Design review of a nanobody against a KOW domain-containing protein

The target was a KOW domain-containing protein from unclassified Dolichocephalovirinae.

Target sequence: MDVPMLKKGDFVKLTSVRAWGGNRGKVMLVRRAQVTSVTKAGFASIDARPSERYQPIANSPDGLYREWTPKTMAGLADSIVTIAPITAEEYAGLPATNEDARAYARRLLQET

Starting nanobody, numbered sequentially rather than by an antibody scheme: EVQLVESGGGLVQPGRSLTLSCAASGFTYSDYAMTWYRQAPGKQRELVAFIYVDFTDYADSVKGRFTISRDNAKNSIYLQMNSLRPEDTALYYCAAARPYFIDLGDKGLYWGQGTQVTVSS

Structure prediction before any mutation:
């Protein structure tokens, strides 16, 4: 199955999933970003985290990329960051920063 | 509407294996973190296993014995439970965590009805 490659200018949602503080569960935050470059090897860079690279997830049905980690650290990470393509409309509705994403999540908690 | 239906529970002897299944409908897998929780009588519900896309994690008490997986074609997730112990006896729930979510127990989660696992001689 051919998964479309990300390209410069594409809108993405950045999902950060952390294992947790202790045994109580996961934190899942979503914010917007835009692709700034893609290498010949297919690694993407985004404006929201410019020093990080994202590699395509093999066989991902939704065309997801994961934050690249060194092989020696792969089993030790307690968080996962992915990016996925979204529409311009979806992009406009997402928070731009981690602070805004946390504020948005807290408001949802109080409203539910 | 998101719906989750667990199956595969039962009575088994210590040291044996079971596979739990959770059939999901009403959502796209990549938008939801999926979890297994369990609750023994008189105890608080505890997280057992987590899967997001192809990333997995486990409670310390089950690491090395339990494996979470998913099958996109069947829109289902599974919990393979090996080397079962009496302390694994509990009602096991499948849950889906919405995007834009900080984990708060019941809030922001869709829950199944649960499937009972009993491990005894």
């Amino acid at each position: 199955m051919d998964v479309p490659m990300l390209k410069k200018g594409d809108f993405v949602k950045l999902t950060s999933v952390r294992a947790w503080g202790g045994n109580r569960g996961k934190v899942m935050l979503v914010r917007r970003a835009q692709v700034t470059s893609v290498t010949k090897a297919g690694f993407a860079s985004i404006d929201a985290r410019p020093s990080e690279r994202y590699q395509p997830i093999a066989n991902s049905p939704d065309g997801l990329y994961r934050e690249w980690t060194p092989k020696t650290m792969a089993g030790l990470a307690d968080s996962i960051v992915t990016i996925a393509p979204i529409t311009a409309e979806e992009y406009a509705g997402l928070p731009a920063t981690n602070e805004d994403a946390r504020a948005y999540a807290r408001r949802l908690l109080q409203e539910t | 509407e998101v719906q989750l239906v667990e199956s595969g529970g039962g009575l088994v002897q210590p040291g044996r294996s079971l596979t739990l299944s959770c059939a999901a409908s009403g959502f796209t897998y990549s938008d939801y973190a999926m979890t297994w929780y369990r609750q023994a009588p008189g105890k608080q519900r505890e997280l057992v296993a987590f899967i997001y896309v192809d990333f997995t994690d486990y409670a310390d008490s089950v690491k090395g014995r339990f494996t979470i997986s998913r099958d996109n074609a069947k829109n289902s997730i599974y919990l393979q439970m090996n080397s079962l112990r009496p302390e694994d006896t509990a009602l096991y729930y499948c849950a889906a965590a919405r995007p834009y979510f900080i984990d708060l127990g019941d809030k922001g989660l869709y829950w199944g009805q649960g499937t009972q696992v009993t491990v005894s001689s």

All structures and changes in binding were computed predictions, and none was measured.

1. The first mutant was Phe55Leu + Phe101Met. In the binder's CDR2, Phe55 had rested against target Ile57, Arg66, Ile80 and Thr82, while Phe101 in CDR3 shared a backbone hydrogen bond with target Met28. When the pair was modeled, the complex was stabilized, and this became the baseline. Leu55 lay along target Asp78, Ser79 and Ile80, and Met101 kept the backbone bond. The smaller leucine may have let binder Val53 reach Ile80, though neither replacement was tested alone.

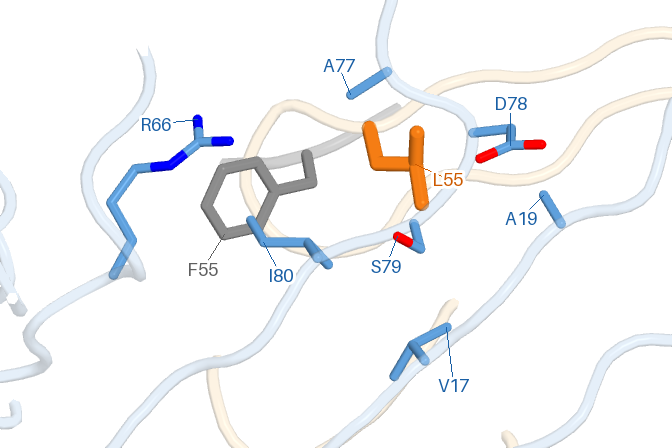
Phe55Leu near target Arg66, Asp78, Ser79 and Ile80, with the old side chain gray, the new one orange and the target blue. Throughout, dashed lines are the polar contacts of just the one model drawn; some don't hold up in repeat predictions, and the text doesn't count them.

2. Pro99Tyr replaced a CDR3 proline that only grazed target Met28. Set against the baseline, it was predicted to be a far stronger binder and was carried forward. The pose shifted, and the tyrosine met target Val30 and the helix residues Tyr104, Ala105, Leu108 and Leu109. Covering this hydrophobic patch with a large ring probably supplied the gain.

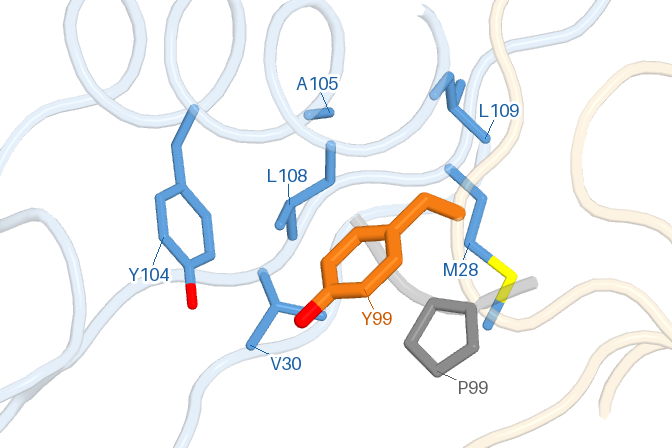
Pro99Tyr with target Val30, Tyr104, Ala105, Leu108 and Leu109.

3. Tyr29Phe removed the hydroxyl from a CDR1 residue that touched target Leu64 and bonded through its backbone to target Asp62. It amounted to a neutral replacement for predicted binding, and the baseline stood. Phe29 made no lasting target contact, suggesting that these interactions had contributed little.

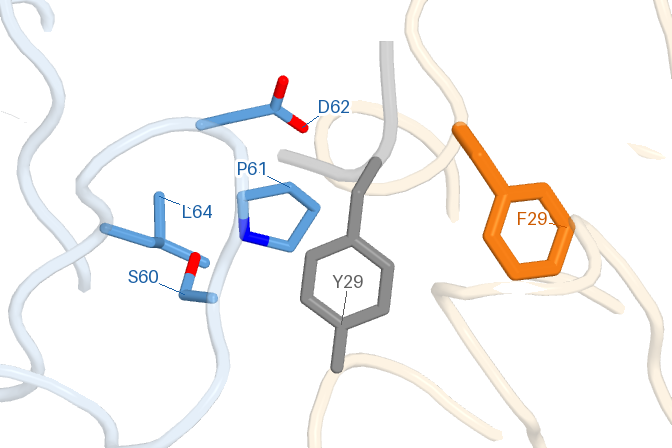
Tyr29Phe with target Asp62 and Leu64.

4. Tyr52His altered a CDR2 residue that lay against target Val17, Met28, Ile80 and Thr82 and hydrogen-bonded to Thr82. The mutant was predicted to underperform the baseline and was dropped. Histidine kept only the Val17 contact, probably because its smaller, more polar ring could not span these strand residues.

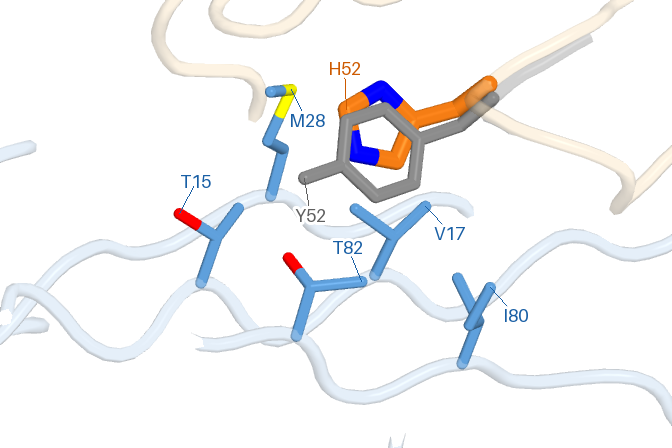
Tyr52His with target Val17, Met28, Ile80 and Thr82.

5. Leu55Tyr + Met101Phe introduced two rings. Leu55 had touched target Val17, Ala19 and Asp78 through Ile80, and Met101 now lay on helix residues Arg102, Ala105, Arg106 and Leu109 of the target. The pair seemed to hurt predicted binding and was not kept. Tyr55 gained a hydrogen bond to the Asp78 backbone, but Phe101 only brushed target Met28 and Leu109. Reduced helix coverage was a plausible cause, although either replacement could have been responsible.

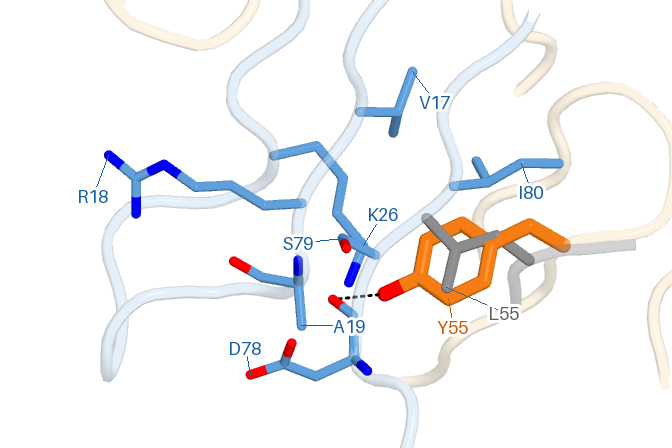
Leu55Tyr with target Val17, Lys26, Asp78 and Ile80.

6. Tyr52Ile put a branched aliphatic residue where the tyrosine had bridged target Val17, Met28, Ile80 and Thr82. The modeled complex was greatly destabilized, so Tyr52 stayed. The binder could not be placed reliably, leaving no new contacts to interpret. Hydrophobicity alone apparently could not substitute for the ring and its hydroxyl.

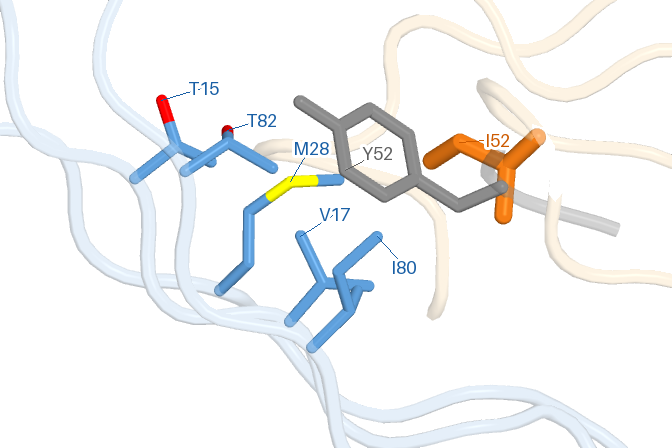
Tyr52Ile with target Val17, Met28, Ile80 and Thr82.

7. Met101Phe + Leu104Tyr changed two CDR3 residues on the target helix, where both touched Arg106 and Leu109 and the methionine also reached Arg102 and Ala105. The mutant was computed to bind about as well as the baseline, which was retained. Phe101 contacted target Val27, Leu29 and much of the same helix surface, while the new tyrosine kept the leucine's partners. This packing may have offset the lost salt bridge between binder Asp103 and target Arg106.

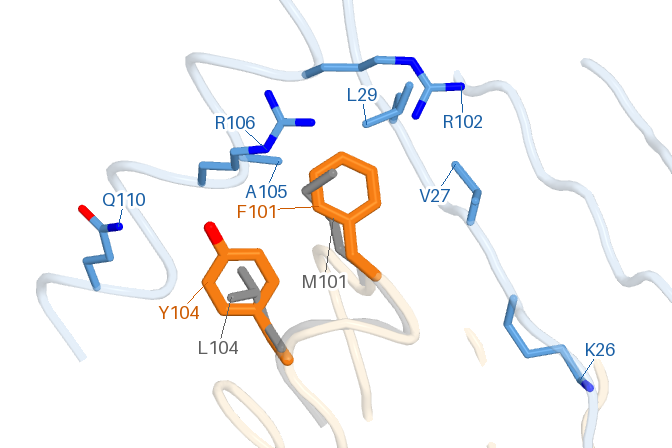
Met101Phe + Leu104Tyr with target Val27, Leu29, Arg102, Ala105 and Arg106.

8. Tyr52Asn + Asp54Ser replaced the ring on target Val17, Met28, Ile80 and Thr82, along with the aspartate paired with target Arg66. This was a major downgrade to predicted binding and was discarded. No dependable binding arrangement emerged. Losing Tyr52 fitted the earlier results, but the cost of removing the salt bridge could not be separated.

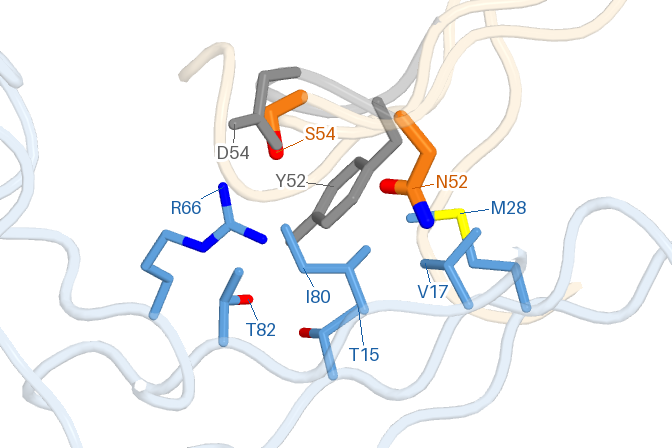
Tyr52Asn + Asp54Ser laid onto the earlier design's pose, with target Val17, Met28, Arg66 and Thr82.

9. Ser30Asn + Ala97Gly involved two loops. Ser30 in CDR1 had touched target Asp62 and Leu64, with a backbone bond to Asp62, and Ala97 in CDR3 had skimmed target Met28. The mutant was predicted to outbind the baseline and took its place. Asn30 kept those contacts and added hydrogen bonds to target Ser60 and Asp62. Gly97 still hardly met the target, while binder Lys107 reached target Leu109 and Gln110. The amide's bonds, a more flexible CDR3 or both may have helped.

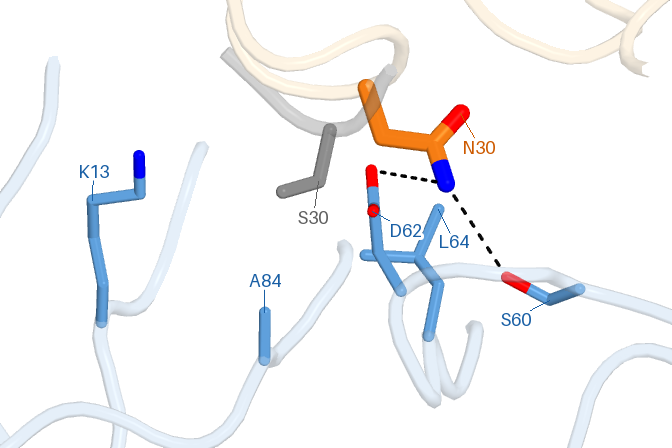
Ser30Asn with target Ser60, Asp62 and Leu64.

10. Arg98Asn changed a CDR3 residue with only a glancing contact to target Met28. It appeared to hurt modeled binding, and arginine stayed. Asn98 was just as marginal at the interface, although binder Lys107 lost target Leu109. The direct contacts did not explain the result.

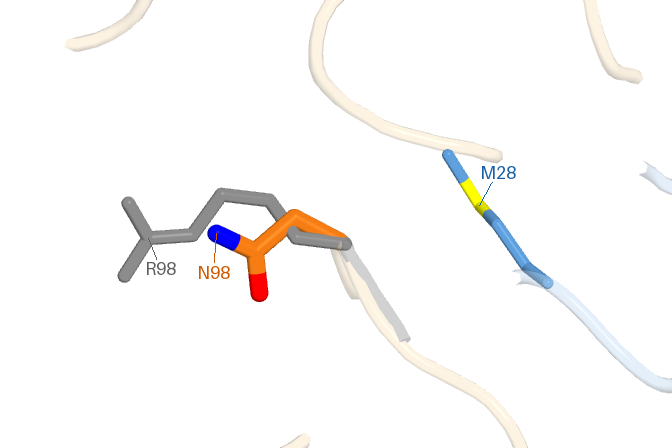
Arg98Asn with target Met28.

11. Tyr52His was tried on the updated baseline, where the tyrosine still covered target Val17, Met28 and Ile80 and bonded to Thr82. The modeled complex was strongly destabilized, and the mutant was dropped. His52 held Val17 and Met28 but missed Ile80 and Thr82, and binder Asn30 lost a hydrogen bond to target Asp62. Histidine again seemed too short for this site.

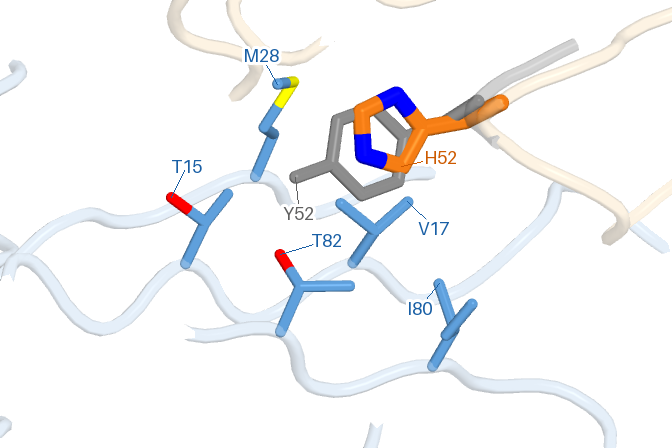
Tyr52His with target Thr15, Val17, Met28, Ile80 and Thr82.

12. Asp31Ala + Arg98Trp replaced the CDR1 aspartate paired with target Lys13 and the arginine beside target Met28. Compared with the baseline, this was a much weaker predicted binder and was rejected. Ala31 could not form the salt bridge, and Trp98 merely brushed target Met28 and Val30. Both replacements may have contributed, since removing Arg98 had already been unfavorable.

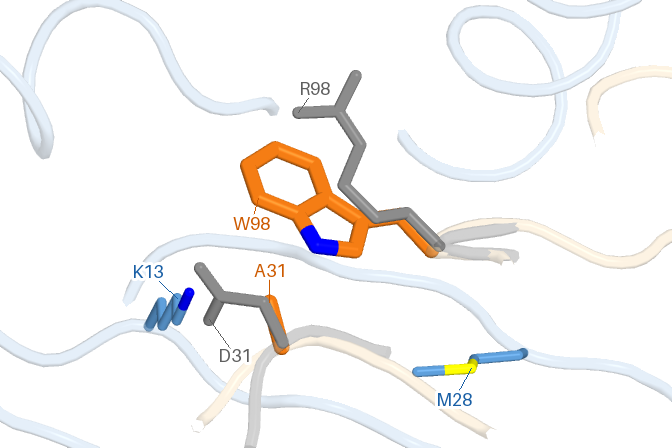
Asp31Ala + Arg98Trp with target Lys13 and Met28.

13. Leu55Met + Leu104Asp replaced one leucine on target Val17 and Asp78 through Ile80, and another on target Arg106 and Leu109. The prediction was a steep downgrade to binding, so both leucines remained. Met55 stayed at much the same site, but Asp104 made no stable contact, and binder Asp103 lost its salt bridge to Arg106. A carboxylate probably suited the helix's nonpolar surface poorly despite the nearby arginine, though its effect was not isolated.

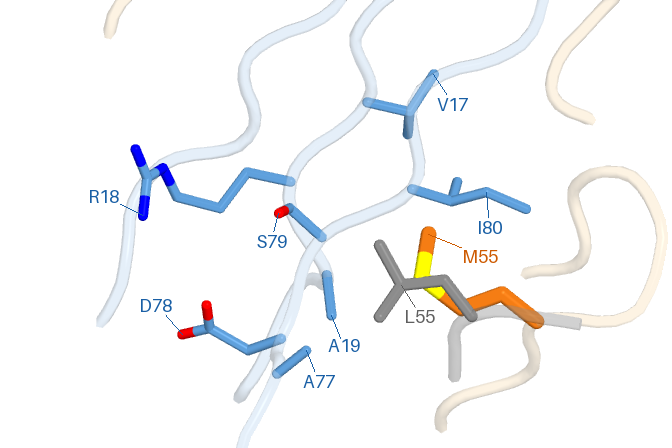
Leu55Met with target Val17, Ala19, Ser79 and Ile80.

14. Tyr99Pro + Met101Leu changed the tyrosine on target Val30, Tyr104, Ala105, Leu108 and Leu109, and the methionine on target Arg102, Ala105 and Arg106. The mutant fell short of the baseline in predicted binding and was set aside. In a shifted pose, Pro99 lay on target Val17 and Met28, while Leu101 took over Ala105, Leu108 and Leu109. Leucine may have partly filled the place left by the ring.

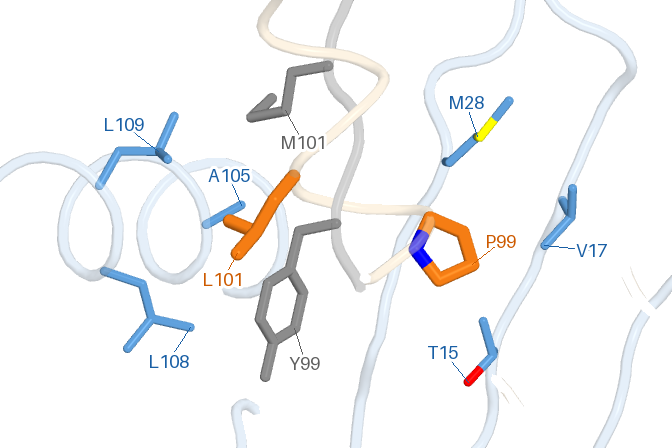
Tyr99Pro + Met101Leu with target Val17, Met28, Ala105, Leu108 and Leu109, the old binder laid onto the new pose.

15. Tyr100Glu altered a CDR3 residue that ran along target Lys26, Val27 and Met28 and shared a backbone hydrogen bond with Met28. It seemed to hurt predicted binding severely and was not adopted. Glu100 touched only target Leu109, and binder Tyr99 lost much of its helix contact. Tyr100 probably anchored the loop to the strand and positioned its neighbor.

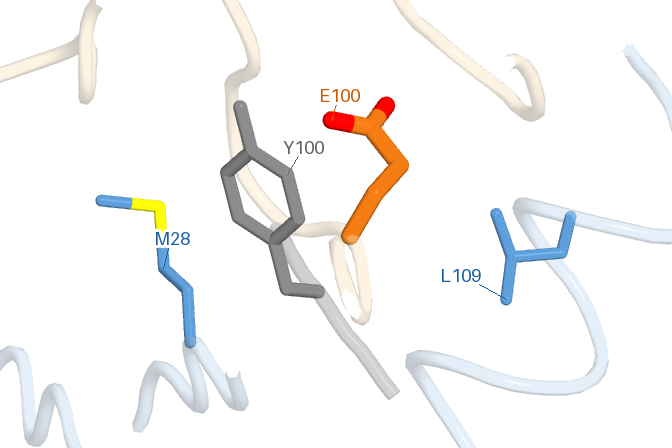
Tyr100Glu with target Met28 and Leu109, the old binder laid onto the new pose.

16. Leu104Tyr + Leu109Asn replaced two binder leucines, the first touching target Arg106 and Leu109 and the second lacking any consistent target contact. The modeled complex was about as stable as before, so the baseline was kept. The tyrosine preserved both contacts and hydrogen-bonded to target Gln110, while Asn109 remained uninvolved. The gains may have been balanced by the loss of salt bridges from binder Asp57 and Asp103 to target Lys26 and Arg106.

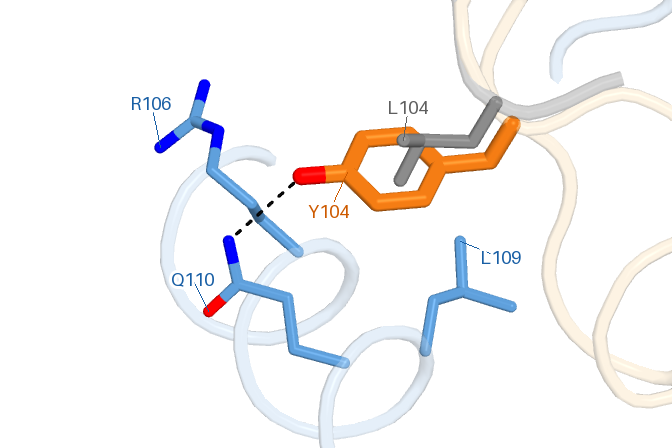
Leu104Tyr with target Arg106, Leu109 and Gln110.

17. Asp31Glu + Val53Leu lengthened the acid paired with target Lys13 and the CDR2 valine on target Ile80. The mutant was a predicted equivalent of the baseline and was not carried forward. Glu31 kept the salt bridge and Leu53 added target Leu64, but binder Asn30 lost its backbone bond to target Asp62 and Tyr52 its packing against target Thr82. These conservative replacements apparently traded one contact for another.

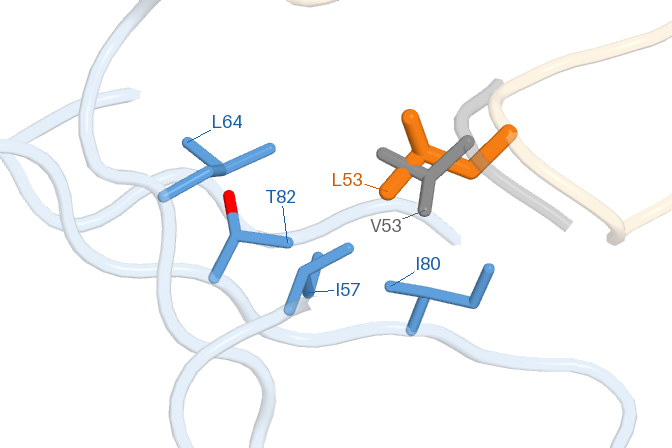
Val53Leu with target Ile57, Leu64, Ile80 and Thr82.

18. Leu55Tyr + Gly97Ala enlarged the leucine on target Val17 and Asp78 through Ile80, and the glycine that grazed target Met28. It proved a large downgrade to computed binding and was dropped. Tyr55 touched only target Ala19 and Ile80, Ala97 added nothing, and binder Val53 left Ile80. A ring at 55 may have crowded CDR2, consistent with mutants 1 and 5, but restoring alanine could also have mattered.

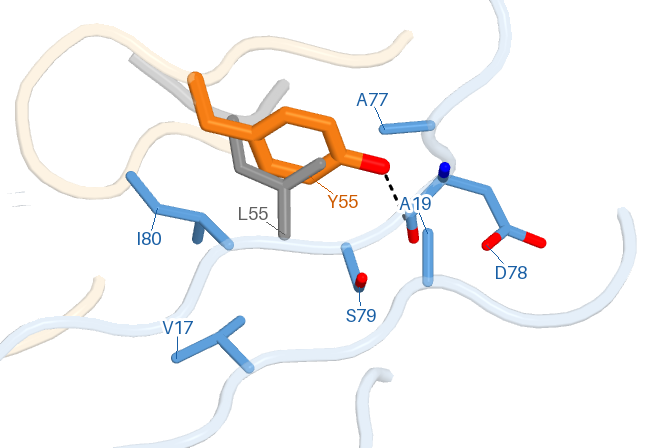
Leu55Tyr with target Val17, Ala19, Asp78 and Ile80.

19. Tyr99Pro alone removed the ring from target Val30 and the adjoining helix. The mutant was predicted to trail far behind the baseline, which stood. Pro99 contacted only target Met28, and binder Tyr100 moved from target Lys26 and Val27 to Val30 and Leu108. One tyrosine seemingly could not cover both surfaces.

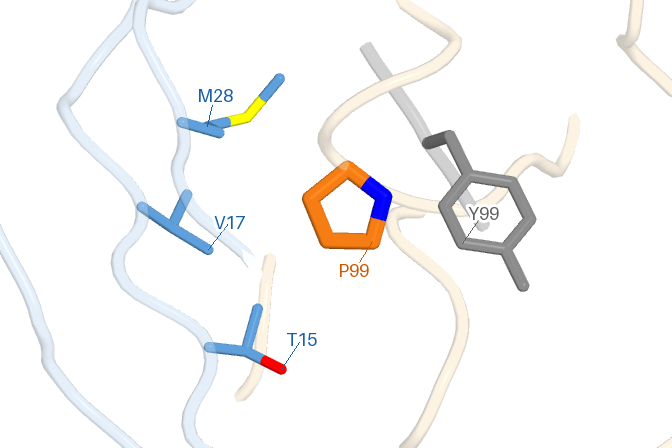
Tyr99Pro with target Thr15, Val17 and Met28, the old binder laid onto the new pose.

The best design overall was mutant 9, carrying Ser30Asn + Phe55Leu + Ala97Gly + Pro99Tyr + Phe101Met. It was predicted to bind far better than the starting nanobody, with a confidently modeled interface.

Final sequence: EVQLVESGGGLVQPGRSLTLSCAASGFTYNDYAMTWYRQAPGKQRELVAFIYVDLTDYADSVKGRFTISRDNAKNSIYLQMNSLRPEDTALYYCAAGRYYMIDLGDKGLYWGQGTQVTVSS

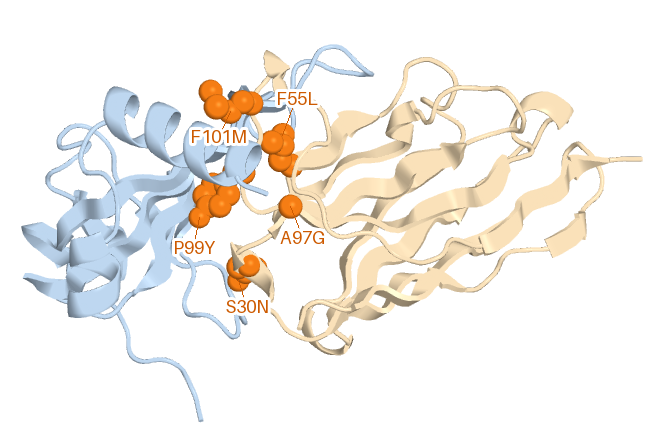
The final complex, with the target pale blue, the binder pale orange and side chains that differ from the start as orange spheres.

The predictions favored a binder built around three tyrosines. Tyr52 covered target Val17, Met28 and Ile80 and bonded to Thr82, Tyr99 filled the hydrophobic patch between target Val30 and the helix, and Tyr100 followed the target strand from Lys26 to Met28. Each was supported by single replacements.

On the less direct evidence of paired replacements, the predictions favored binder leucine at 55, asparagine at 30 together with glycine at 97, and sizable nonpolar or aromatic side chains at 101 and 104 against the helix. Acidic binder residues at 31 and 54 complemented target Lys13 and Arg66. The changes to avoid were shrinking any of the three tyrosines, replacing Arg98 despite its scant contact and, more tentatively, placing a ring at 55 or an acid at 104.